Researcher: Which surface of the ADP-ribose glycohydrolase OARD1 does this minibinder cover?

The target is: MASSDKETAENSRIKHVNGDLFSCPETDALAHCISEDCRMGAGIAVLFKKKFGGVQELLDQKKSSGEVAVLKRDKRYIYYLITKKKASHKPTYDNLRYSLKAMREHCLHNGVTDISMPRIGCGLDRLEWEEVSAILAEIFEDTDINITVYTL

The starting binder is: QLYSDADLDIGLEIVAAIARNDAAELERAMRRFYQRNPEGLRAFYEALLLEVVSPELRRMYEDAWAAVQ

Computed backbone of the complex, before any changes:
């Protein structure tokens, strides 16, 4: 609260780009939300599965709701925010918050400075972007990590 | 599985066409997807409309969808 009030440009770390998420810089980390079963059968997750594979590798990490699974692909990390138990469930804002905190810690430990993502949780998962963006700003406000949100 | 690997290759083309604001390419890609998997395209269309497509490009996206049905 206090640090975001002191930073009148609090969204300077969160940028919005109209463009193809998958054309982002090759060194940016990517992030999106999935379920514990790693099904990736609908939504933008199907394109992540197509581009990066790794379903068994993700399953082997045995992550629960509120955690994050990670793939490393060449020059970058791909973050899989685990926000619900099964693909057919709906996430909660608490689980999204916990997953984002886990991602933040992985980024800080591994030197990740740039993350590109869609409007996470706002497609078939029906979370409200205003709430999701507020959570993003809060969790990353005390970091040097730049977040770019892609929309088309 | 709702989508084949080939369907998802076209899905990536659709995303790229929207990003380029290329209505003709968008319609062509949607038509190829539709010819292969009409129920899959409908689900893909709806998911992108909710998660990815901005208000500025919504009309082009909706027009392409209407044209391929």
């Amino acid at each position: 609260m206090a640090s975001s009030d002191k930073e009148t440009a609090e969204n300077s770390r969160i940028k919005h780009v109209n463009g193809d998420l998958f054309s982002c810089p090759e060194t940016d980390a990517l992030a999106h939300c999935i379920s514990e079963d790693c099904r990736m059968g609908a939504g933008i997750a199907v394109l992540f599965k197509k581009k990066f594979g790794g379903v068994q590798e993700l399953l082997d990490q045995k992550k629960s709701s509120g955690e994050v699974a990670v793939l490393k692909r060449d020059k970058r990390y791909i973050y899989y925010l685990i926000t619900k138990k099964k693909a057919s469930h709906k996430p909660t804002y608490d689980n999204l918050r916990y997953s984002l905190k886990a991602m933040r810690e992985h980024c800080l430990h591994n030197g990740v400075t740039d993350i590109s993502m869609p409007r996470i949780g706002c497609g078939l998962d029906r979370l409200e972007w205003e709430e999701v963006s507020a959570i993003l700003a809060e969790i990353f406000e005390d970091t040097d990590i730049n977040i770019t949100v892609y929309t088309l | 599985q709702l989508y084949s690997d080939a369907d998802l290759d076209i899905g990536l083309e659709i995303v790229a066409a929207i990003a380029r604001n290329d209505a003709a390419e968008l319609e062509r890609a949607m038509r190829r997807f539709y010819q292969r998997n009409p129920e899959g395209l409908r689900a893909f269309y709806e998911a992108l409309l909710l998660e990815v497509v901005s208000p500025e490009l919504r009309r082009m996206y909706e027009d392409a969808w209407a044209a391929v049905q």

Modeller: Binder helix 1 runs from the target helix bearing V46, L47, K50 and K51 across to loop residues G19, D20 and F22. Helix 3 meets target I44, L47, G123 and L124, and several binder residues gather around the target's last residue, L152. All structures and binding effects here are computed, not measured.

Researcher: The starting design is the current lead. What does L8S/V15L do to it?

Modeller: Predicted affinity decreases. In helix 1, L8 rests against target V46 and K50, and V15 against D20 and L152. The mutant has no reliable placement on the target. Serine gives up nonpolar surface and leucine changes shape, but their effects cannot be separated.

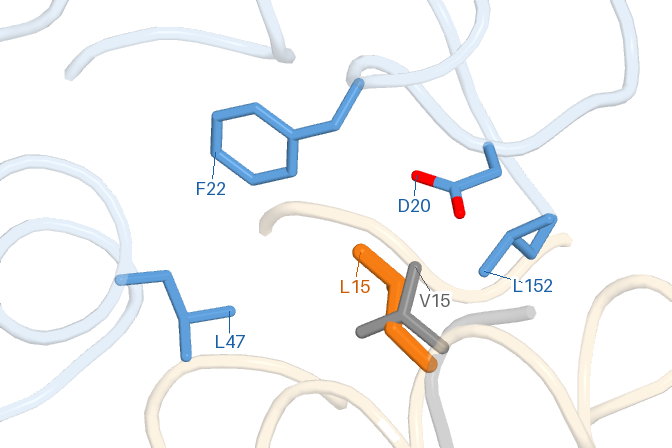
V15L near target D20, F22, L47 and L152, with the old side chain gray, the new one orange and target residues blue. Throughout, dashed lines are the polar contacts of just the one model drawn; the text counts only contacts that most of the models share.

Researcher: And L8I alone?

Modeller: It is disfavored by the calculation, and the binding geometry becomes uncertain. Isoleucine is as hydrophobic as leucine but branches nearer the backbone, so the fit against target V46 and K50 probably depends on shape.

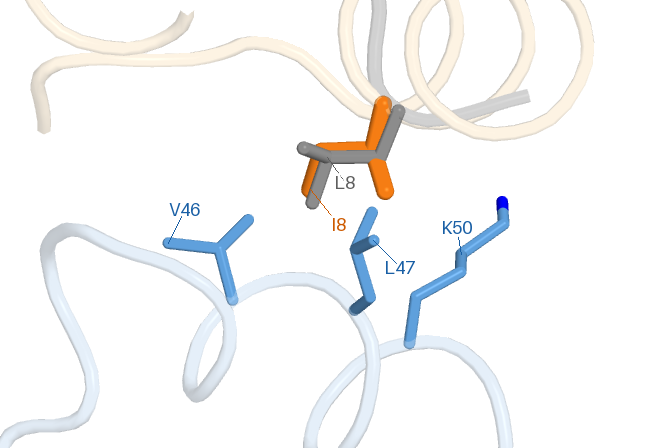
L8I with target V46, L47 and K50.

Researcher: What about V15I?

Modeller: That is predicted to be neutral. Isoleucine keeps valine's contacts with target D20 and L152 and also reaches L47. The extra carbon fits without evident benefit, so V15 stays.

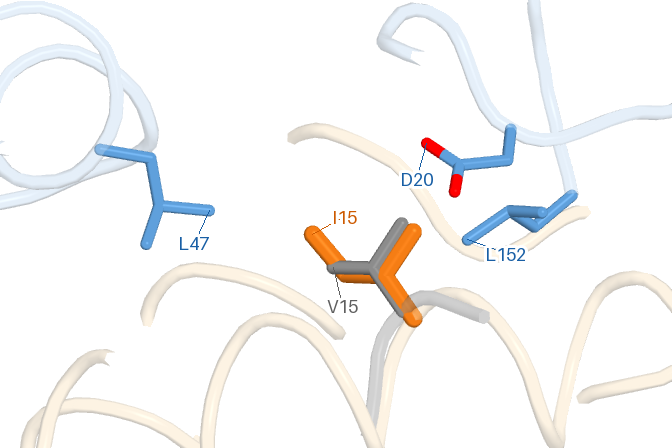
V15I among target D20, L47 and L152.

Researcher: How does D5Y fare?

Modeller: Computed binding goes down. D5, early in helix 1, lies against target K50 and forms a salt bridge with it. Tyrosine has no negative charge to offer the lysine, a likely cause, though the mutant's position is too uncertain to inspect.

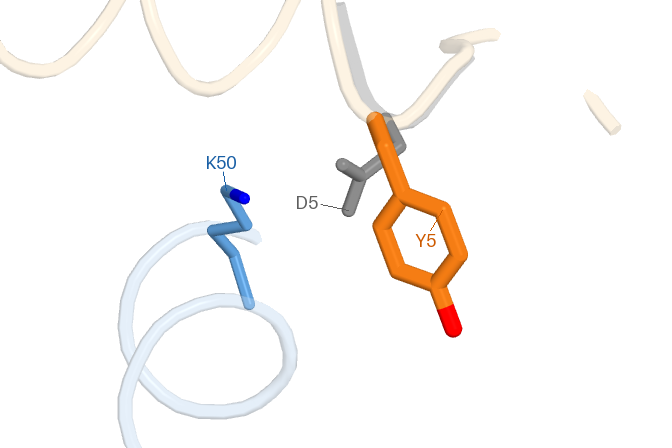
D5Y beside target K50.

Researcher: What happens with Y3I/L57I?

Modeller: The pair is predicted to be deleterious. Y3, in the opening loop, leans on target V46, while L57 in helix 4 touches L152. No dependable arrangement emerges with the isoleucines, and either substitution could be responsible.

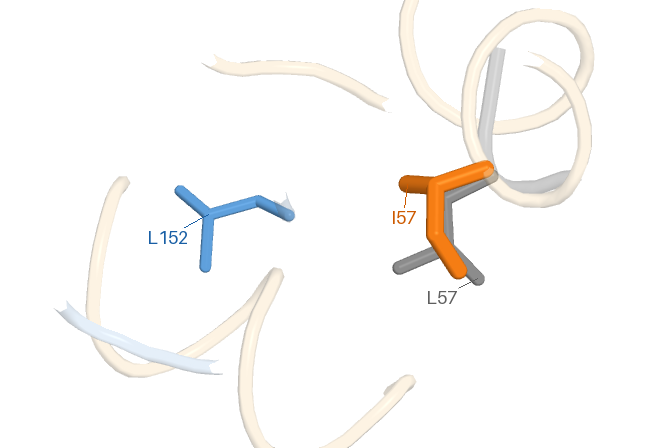
L57I next to target L152.

Researcher: And A47V, in helix 3?

Modeller: Predicted affinity decreases. Binder A47 sits against target L124. Valine is bulkier and less suited to a helix, so it may crowd the contact or unsettle the backbone. The modelled complex is too doubtful to say which.

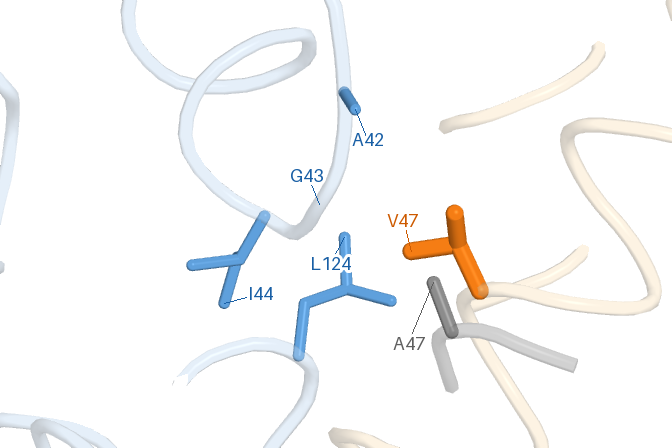
A47V with target A42, G43, I44 and L124.

Researcher: What does A19V do?

Modeller: Computed binding goes down, with no trustworthy docking. Binder A19, in helix 1, meets target G19 and D20. Glycine has no side chain, so the helix presumably lies close to the target backbone, leaving little room for a branched residue.

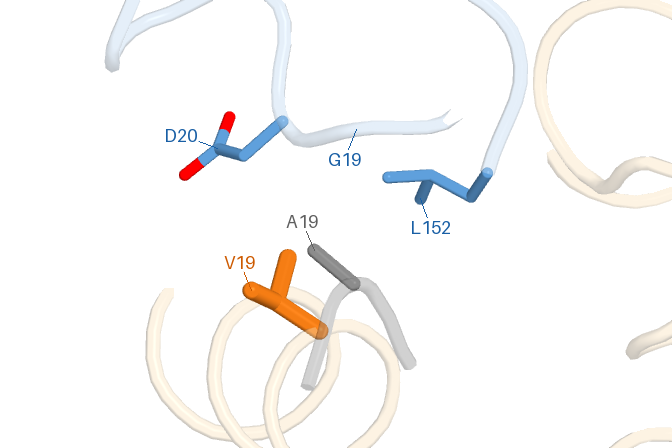
A19V near target G19, D20 and L152.

Researcher: And A19R at the same position?

Modeller: The calculation disfavors it. Arginine could in principle pair with target D20, but no settled complex supports that. Since valine and arginine differ so much in chemistry, their shared excess of size over alanine is the simplest inference.

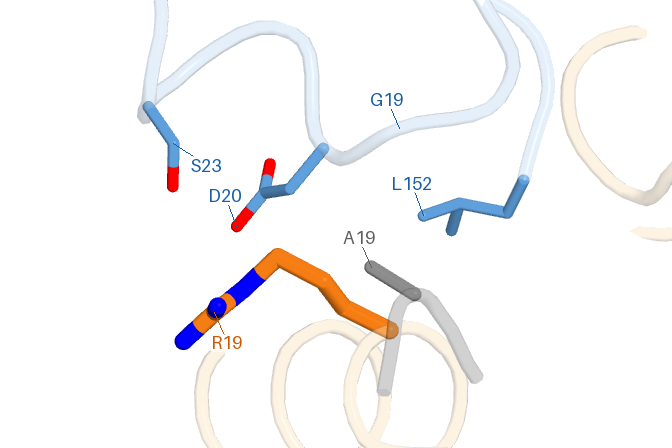
A19R with target G19, D20, S23 and L152.

Researcher: How about Q1E/L8F?

Modeller: Predicted affinity decreases sharply, and the mutant cannot be placed with confidence. Binder Q1 has no lasting target contact, whereas L8 fits against V46 and K50. A ring there may disrupt the fit, although the added charge at position 1 could contribute.

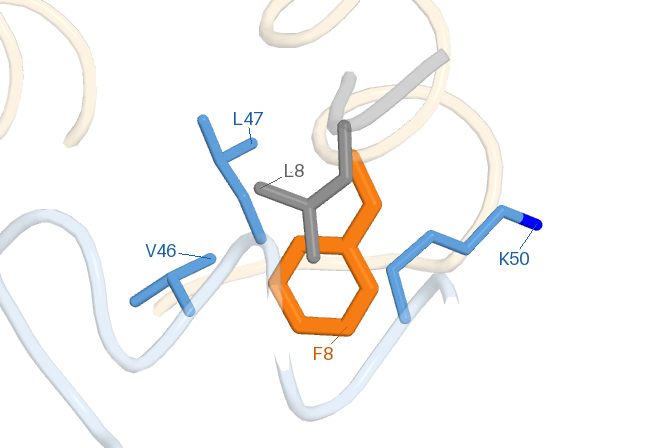
L8F facing target V46, L47 and K50.

Researcher: What about Q1N?

Modeller: Computed binding is essentially unchanged. Neither amide at the binder's N terminus engages the target consistently, so shortening it plausibly matters little. The current lead keeps Q1.

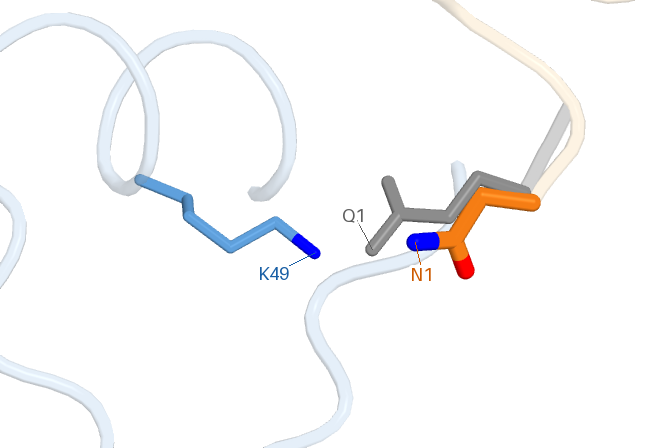
Q1N with target K49.

Researcher: And Y3T?

Modeller: This substitution is predicted to be deleterious, and the binder's orientation becomes unclear. Threonine probably cannot cover target V46 as the tyrosine ring does. That would also fit the earlier mutant containing Y3I.

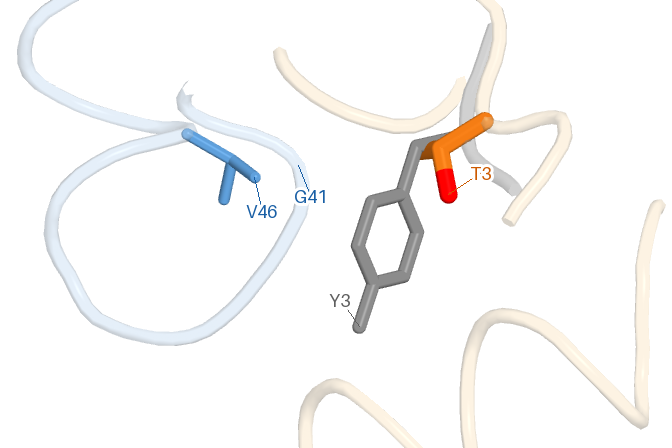
Y3T near target G41 and V46.

Researcher: What is the effect of A16S?

Modeller: It is predicted to be neutral. Alanine and serine alike only graze target D20 from helix 1, so the hydroxyl seems to add little. Elsewhere, binder E51 stops packing against target I44. The starting design remains the current lead.

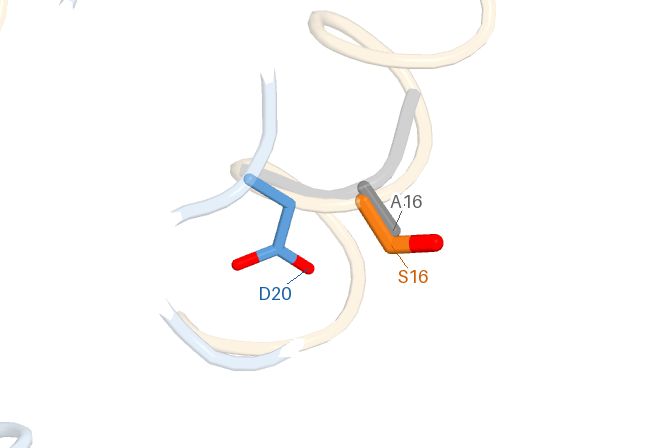
A16S beside target D20.

Researcher: What does L57R do?

Modeller: Predicted affinity increases greatly. Arginine maintains leucine's contact with target L152, and binder L12 gains one with K50. Arginine's long stem can preserve nonpolar packing while its charged tip might complement the target's C-terminal carboxylate. That is an inference, and the contacts alone do not explain so large a gain. This mutant becomes the current lead.

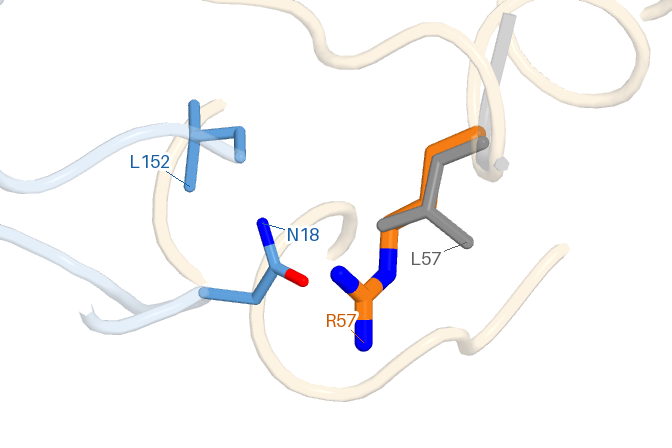
L57R with target N18 and L152.

Researcher: On that background, how does D9T/L41M fare?

Modeller: The pair is favored by the calculation. In helix 1, D9's salt bridge to target K50 gives way to a hydrogen bond from T9, so a neutral polar partner evidently suffices. Position 41, in helix 3, has no persistent target contact as leucine or methionine. Neither substitution can be credited alone, and both carry forward.

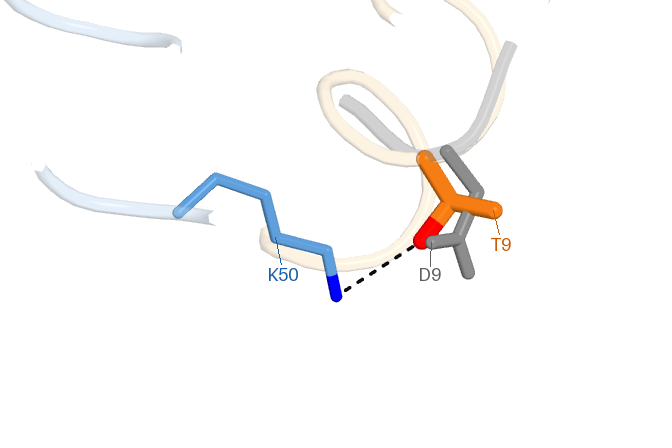
D9T beside target K50.

Researcher: What happens on adding S54D?

Modeller: Computed binding goes up. In the loop after helix 3, aspartate retains the backbone-to-backbone hydrogen bond with target L152 but loses serine's additional bond to that backbone. Nearby, binder L48 now packs against L152, V53 meets T151, and E51 trades its contacts with G43, I44 and G123 for a backbone hydrogen bond to L152. The benefit may come from this resettling around the target's tail. D54 joins the current lead.

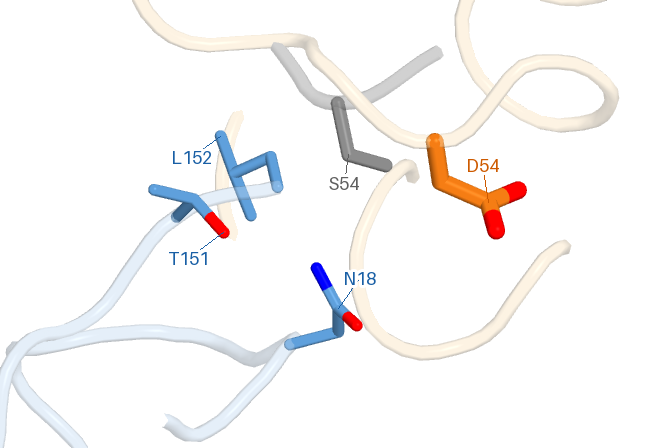
S54D near target N18, T151 and L152.

Researcher: And A19W/E51W?

Modeller: Predicted affinity decreases steeply. Binder W19 adds target N18 to alanine's contacts with G19 and D20. W51, in helix 3, keeps its backbone bond to L152 and spreads over I44, P118, R119 and G123. However, binder L48 leaves L152, and R57 loses the packing and backbone hydrogen bond it has with N18 in the current lead, bonding to that residue differently. W19 may intrude there, consistent with the other enlargements of A19, but W51 could share the blame. Neither is kept.

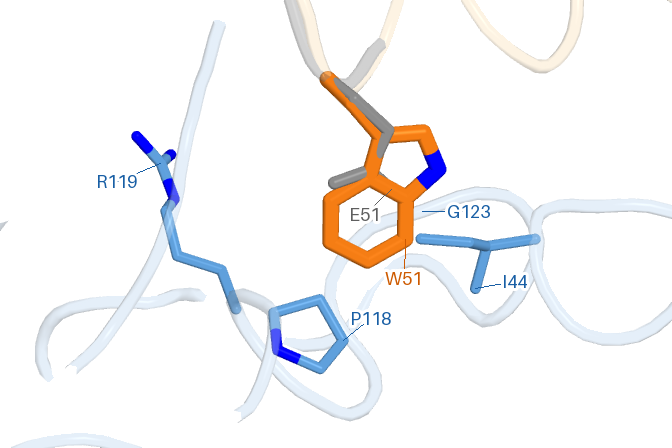
E51W with target I44, P118, R119 and G123.

Researcher: Which design comes out best overall?

Modeller: The one carrying D9T/L41M/S54D/L57R, with a confidently modelled interface and far stronger predicted binding than the start.

Its sequence is: QLYSDADLTIGLEIVAAIARNDAAELERAMRRFYQRNPEGMRAFYEALLLEVVDPERRRMYEDAWAAVQ

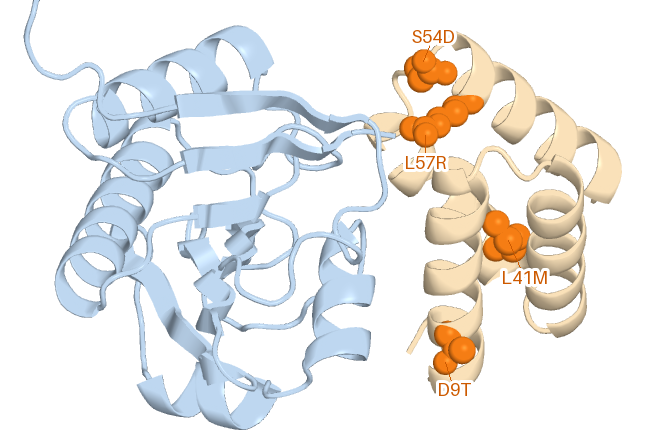
The final complex, with the target pale blue, the binder pale orange and side chains differing from the start as orange spheres.

Researcher: So what does this target want from a binder?

Modeller: Along the target helix, the predictions favor binder Y3's ring against V46, leucine at position 8 against V46 and K50, and acidic D5 paired with K50, while position 9 can hydrogen-bond to that lysine through threonine. Binder L12 and F44 supply hydrophobic cover for L47, though no mutant varies them. Small alanines are preferred at position 19, against target G19 and D20, and position 47, against L124.

At the target's tail, they favor nonpolar packing on L152 from binder V15, I18, L48 and V52, with isoleucine also tolerated at 15, and backbone hydrogen bonds from E51, V53 and D54. Aspartate is preferred over serine at 54. Arginine at 57 brings the largest predicted gain and, in the final design, leans on target N18 and bonds to its backbone.

The calculations argue against enlarging A19 or A47, reshaping L8, shrinking Y3 or swapping D5's charge for a ring, and against assuming that more contact means tighter binding.